A binder at this site had to cover exposed hydrophobic side chains, satisfy the backbone of a strand, and accommodate the charged groups around them. The target was a response regulator transcription factor from the Burkholderia cepacia complex, possibly a single domain of it, and the binder was a 70-residue minibinder. All structures and binding outcomes here were computed, and none was measured experimentally.

Target sequence: MACYDNRGKPYKTVSRENTRFAMRPDYQPIRVVILDDHAVVQHGITTYLTEKTDIEVAASFEKSRDLIRWLEANHADVVLLDYTLGPNEIDGVNLIKLVNTRFLDSRILMTSSNDSPATVNVTIRAGALGFLRKSEALGELANAIRVVAKT

Starting binder: MEEYELDENDELFVIKNGKLQAYPMVNIARANGIDPDSDDALEKVLEVMEKLEREGIIEIIAYIVRRRRR

Residues numbered up to 70 below belong to the binder, and higher numbers to the target. In the starting model, the binder's third strand and following loop (I60 to V65) formed backbone hydrogen bonds with target L129, F131 and R133. Its second helix lay against target P117, V120, N121 and I124, while binder E2, D39 and E53 formed salt bridges with K97, R125 and R133, respectively. Each trial was compared with the best design so far, called the reference.

## Trial 1

E3->Q and L46->Q together had a positive predicted effect and gave a new reference. In helix 2, L46 had rested against target P117, V120 and N121. Q46 stayed against P117 and hydrogen-bonded to its backbone and to N121, suggesting that an amide suited this partly polar surface. Loop residue 3 went from grazing R125 to having no persistent contact. The pose shifted and binder E47 left P117. Neither mutation was tested alone.

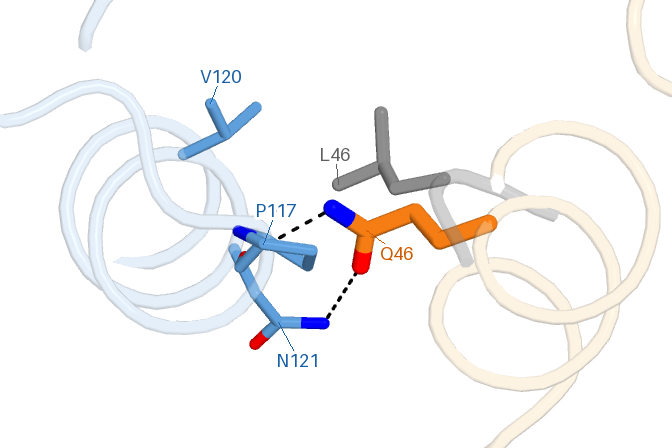
L46->Q beside target P117, V120 and N121, with the old side chain gray, the new one orange and target residues blue. Throughout, dashed lines are the polar contacts of just the one model drawn; the discussion ignores those that don't recur across predictions.

## Trial 2

The predicted effect of I64->H was strongly negative. In strand 3, I64 had lain against target V147 and V148, and with histidine the binder could not be placed reliably. A polar ring was probably a poor partner for these valines.

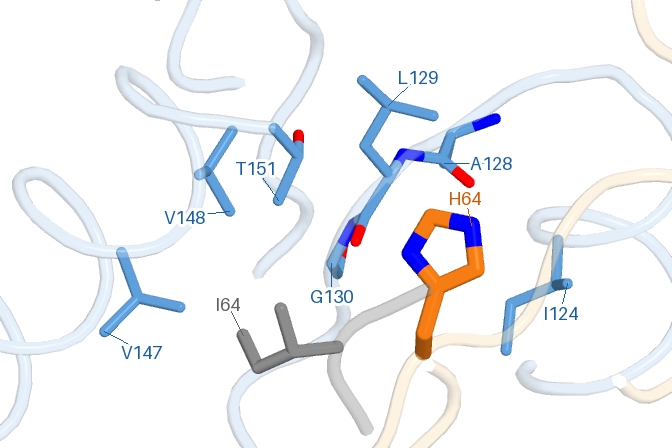
I64->H laid onto the earlier design's pose, near target L129, V147 and V148.

## Trial 3

I60->K with I64->M produced a large negative predicted effect. These strand 3 isoleucines had contacted target R133 and the V147/V148 patch, respectively, and the variant had no dependable binding mode. Lysine may have been repelled by R133, and both mutations removed β-branched residues, which favor strands. Their contributions were not separated.

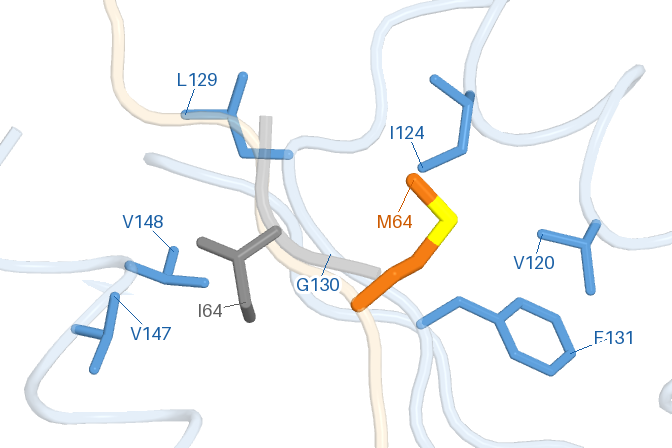
I64->M among target residues including I124, L129, V147 and V148.

## Trial 4

For L20->K, the predicted effect was sharply negative. L20, in strand 2, had only brushed target E140, yet the variant's placement became uncertain despite the complementary charge. The contacts did not explain this, though leucine may have supported the binder's own fold.

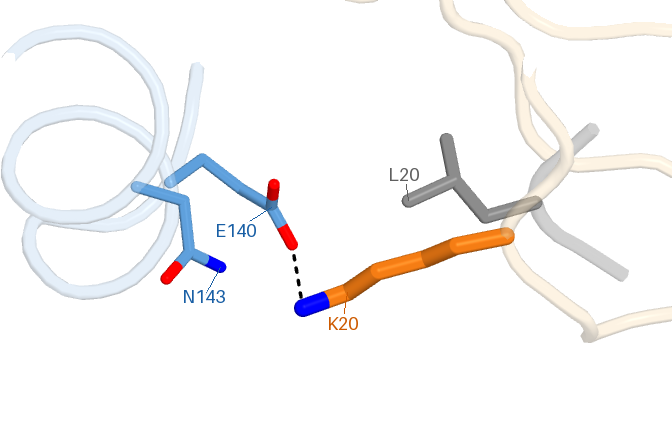
L20->K near target E140 and N143.

## Trial 5

Combining E50->R and I61->N had a strongly negative predicted effect. E50, in helix 2, had touched target P117 and formed a salt bridge with R133, whose backbone paired with that of I61 in strand 3. No credible complex emerged. Charge reversal beside R133 or asparagine's weaker strand preference could have been responsible.

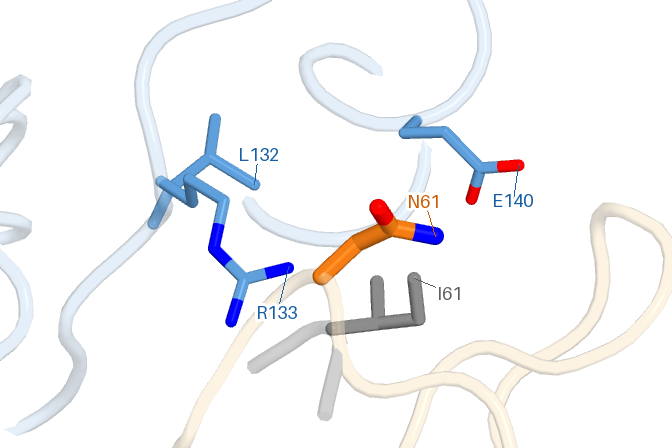
I61->N near target L132, R133 and E140.

## Trial 6

With Y23->L and R66->G, the predicted effect was positive, and both entered the reference. Position 23, in strand 2, had no lasting target contact before or after, and loop position 66 grazed target L129 and T151 in both forms. Elsewhere, binder R67 gained contact with T151 and L42 lost contact with I124. These small changes did not explain the gain or show which mutation produced it.

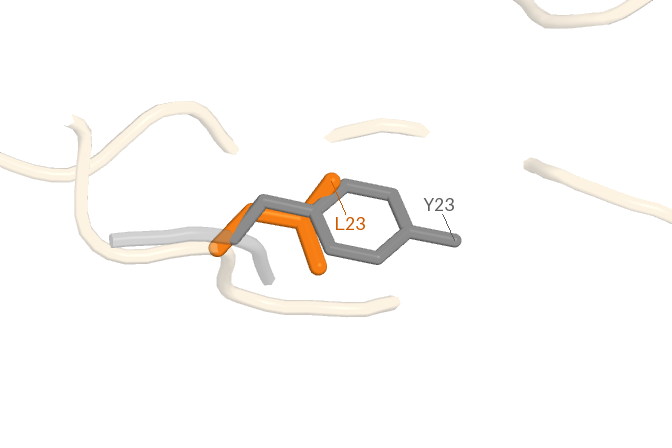
Y23->L, with no target residue close enough to be drawn.

## Trial 7

E2->R plus I61->A was strongly negative in its predicted effect. Loop residue E2 had hydrogen-bonded to target R125 through backbone, whereas R2 made only slight contact. A61 preserved the strand pairing with R133 but lost the side-chain contact with E140. A positive charge near R125, a smaller strand residue, or both may have weakened the predicted binding.

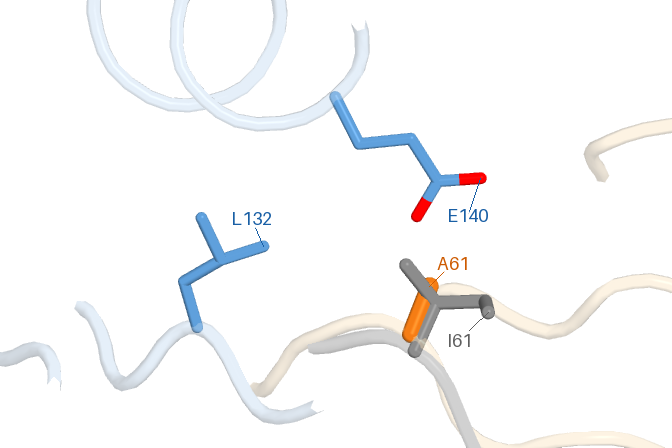
I61->A beside target L132 and E140.

## Trial 8

A large negative predicted effect followed L42->R and E43->R. Both helix 2 residues had lain against target N121, and E43 had also hydrogen-bonded to it and formed a salt bridge with R125. The variant could not be positioned with confidence, plausibly because the pair replaced that attraction with repulsion.

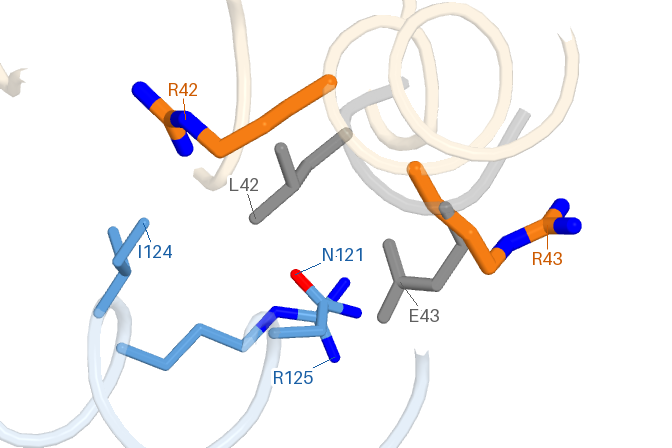
L42->R and E43->R facing target N121, I124 and R125.

## Trial 9

The pair D39->Y and I64->W had a markedly negative predicted effect and left no trustworthy arrangement of the complex. Loop residue D39 had made a backbone hydrogen bond with target R125, and I64 had covered V147 and V148. Tryptophan may have been too bulky there, but the loss of an acid near R125 could also have mattered.

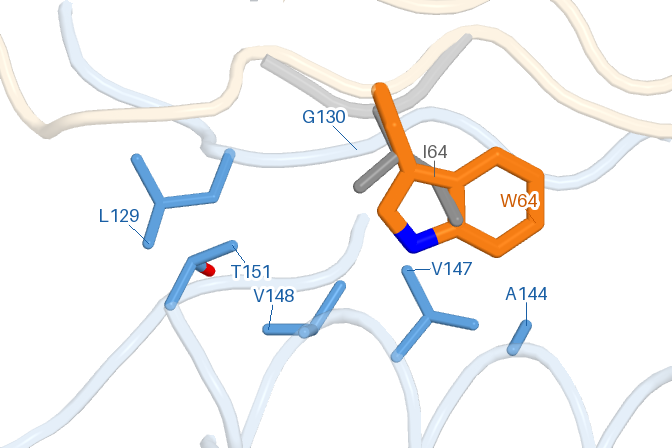
I64->W near target L129, A144, V147 and V148.

## Trial 10

F13->R was about neutral in its predicted effect and was not retained. F13, in strand 1, had no stable target contact, and R13 only skimmed V147. Binder D39 gained a salt bridge with target R125 without an overall benefit. Position 13 appeared peripheral enough to tolerate a charge.

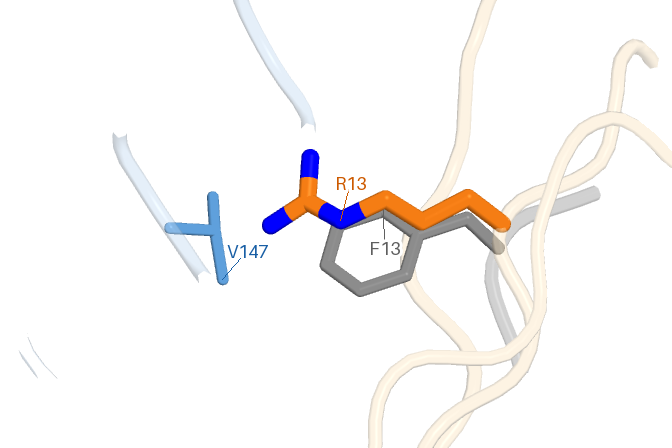
F13->R beside target V147.

## Trial 11

The single mutation V65->Y gave a strongly negative predicted effect. Just beyond strand 3, V65 had nestled against target I124 and L129 and paired with the L129 backbone. No reliable pose remained with tyrosine, whose ring was probably too large to fit while the backbones stayed within hydrogen-bonding distance.

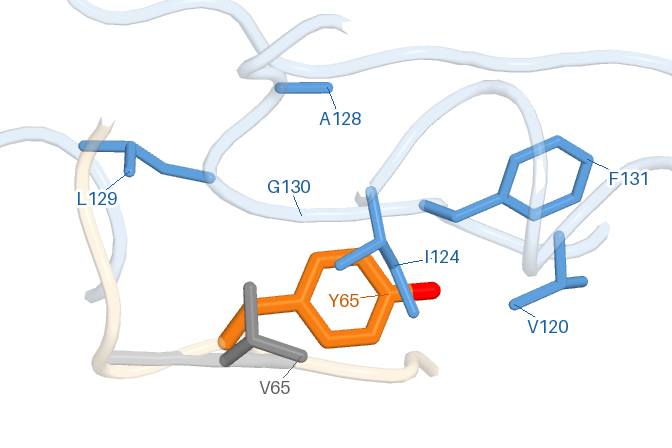
V65->Y among target residues including V120, I124, L129 and F131.

## Trial 12

When Y4->G was combined with E43->S, the predicted effect was strongly negative and the binding mode uncertain. Loop residue Y4 had covered target I124 and R125, while E43 had engaged N121 and R125. Glycine removed the aromatic surface, and serine lacked glutamate's reach and charge. Either loss could have loosened the hold on this target helix.

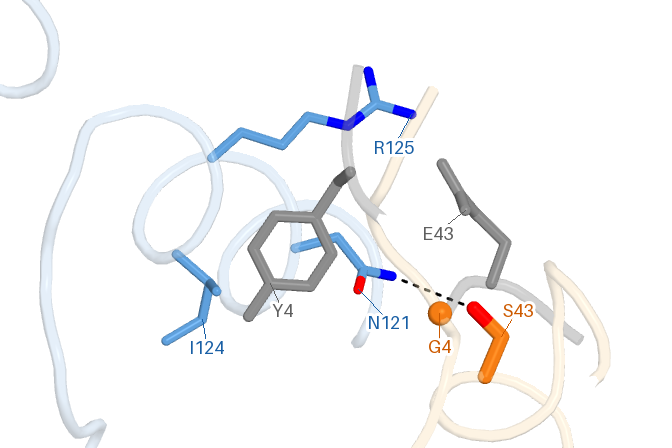
Y4->G and E43->S near target N121, I124 and R125.

## Trial 13

E53->G and I60->F jointly had a large negative predicted effect. Both original residues had met target R133, E53 through a salt bridge from helix 2 and I60 through side-chain contact. The variant found no well-defined placement. Glycine removed the charge and may have destabilized the helix, while phenylalanine may have crowded the arginine.

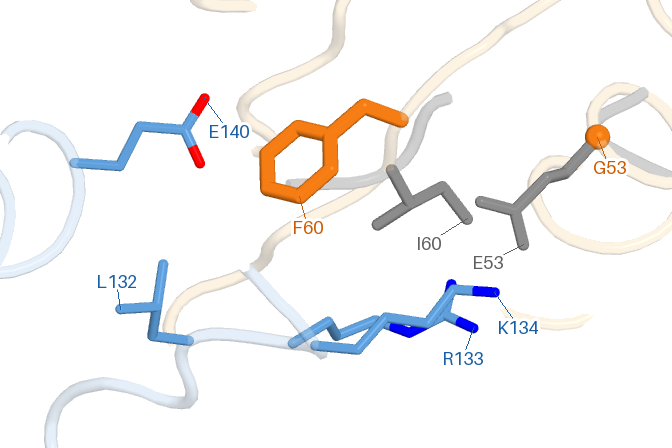
E53->G and I60->F laid onto the earlier design's pose, near target L132, R133, K134 and E140.

## Trial 14

The predicted effect of E50->A with Y63->H was heavily negative. In strand 3, Y63 had spanned target V120, I124 and R133 and paired with the F131 backbone. The variant could not be docked convincingly. Histidine offered less nonpolar surface, and alanine, like arginine earlier, could not keep the E50 salt bridge to R133. Either might account for the result.

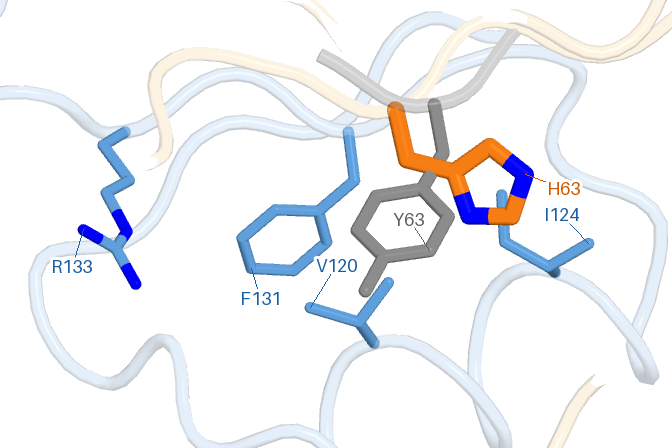
Y63->H near target V120, I124, F131 and R133.

## Trial 15

For A62->W and Y63->Q, the predicted effect was strongly negative, with no dependable pose. A62 had sat against target L132 within the paired strand, where tryptophan may not have fitted. Glutamine, like histidine, would have covered V120 and I124 less well than tyrosine, although neither replacement was tested alone.

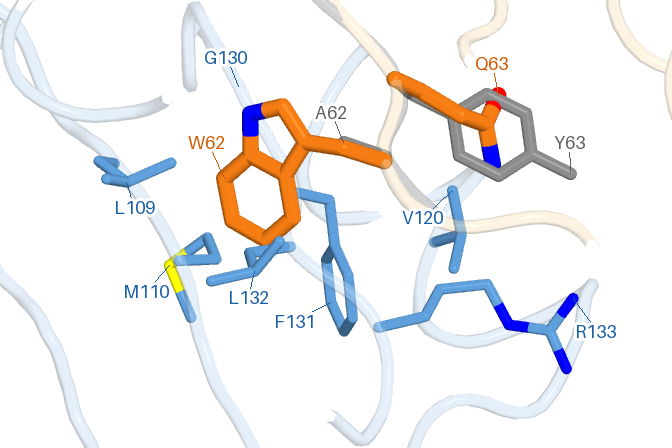
A62->W and Y63->Q laid onto the earlier design's pose, near target V120, F131, L132 and R133.

## Trial 16

R67->D had a positive predicted effect and joined the reference. Loop residue R67 had hydrogen-bonded to the target L104 backbone and touched L129 and T151, but lay close to the like-charged R107. D67 kept only the L129 contact. Binder R69 gained hydrogen bonds to the F103 and S106 backbones, and L42 returned to I124. Relief of repulsion probably let the tail settle more favorably.

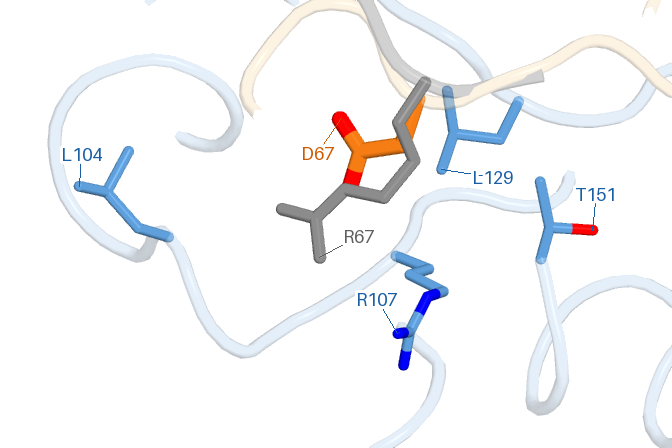
R67->D near target L104, R107, L129 and T151.

## Trial 17

I64->H, applied to this updated reference, had a negative predicted effect, milder than in trial 2. Histidine kept contact with target V147 but lost V148, and binder L42 left I124. The ring again seemed to match the valine patch less well than isoleucine.

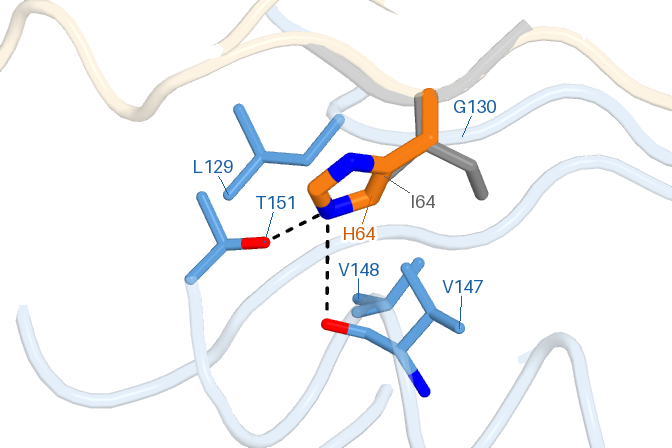
I64->H near target L129, V147, V148 and T151.

## The resulting design

The best design came from trial 16 and carried E3->Q, Y23->L, L46->Q, R66->G and R67->D. Its predicted binding was far better than that of the starting binder, and its interface was modelled with confidence.

Final binder: MEQYELDENDELFVIKNGKLQALPMVNIARANGIDPDSDDALEKVQEVMEKLEREGIIEIIAYIVGDRRR

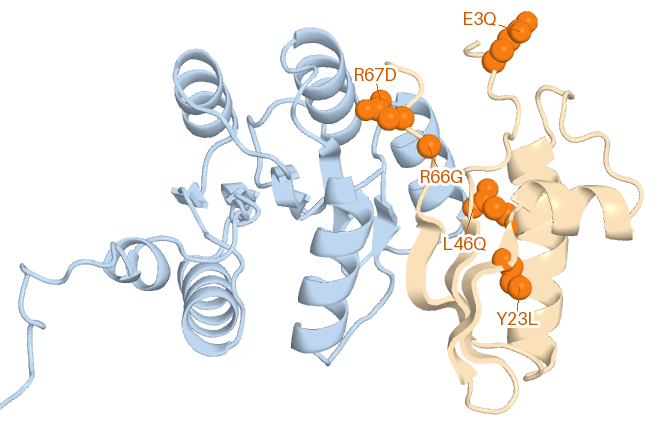
The whole final complex, with the target pale blue, the binder pale orange and side chains that differ from the start as orange spheres.

The predictions favored an intact binder segment from I60 to V65, paired with the backbones of target L129, F131 and R133. Single mutations supported isoleucine at 64 against V147 and V148, and compact valine at 65 against I124 and L129. Paired mutations gave less direct support for isoleucines at 60 and 61, a small residue at 62, and tyrosines at 4 and 63 over the I124 surface.

Around this core, the favored designs kept acids at 2, 39, 43, 50 and 53, toward the target's basic residues, and leucine at 42. Glutamine at 46 supplied hydrogen bonds to P117 and N121, while aspartate at 67 accompanied hydrogen bonding from R69 to the target backbone around F103 to S106. The predictions argued against added bulk or polarity along the paired strand, positive charge facing R107, R125 or R133, and lysine in place of L20, despite that residue's slight contact with the target.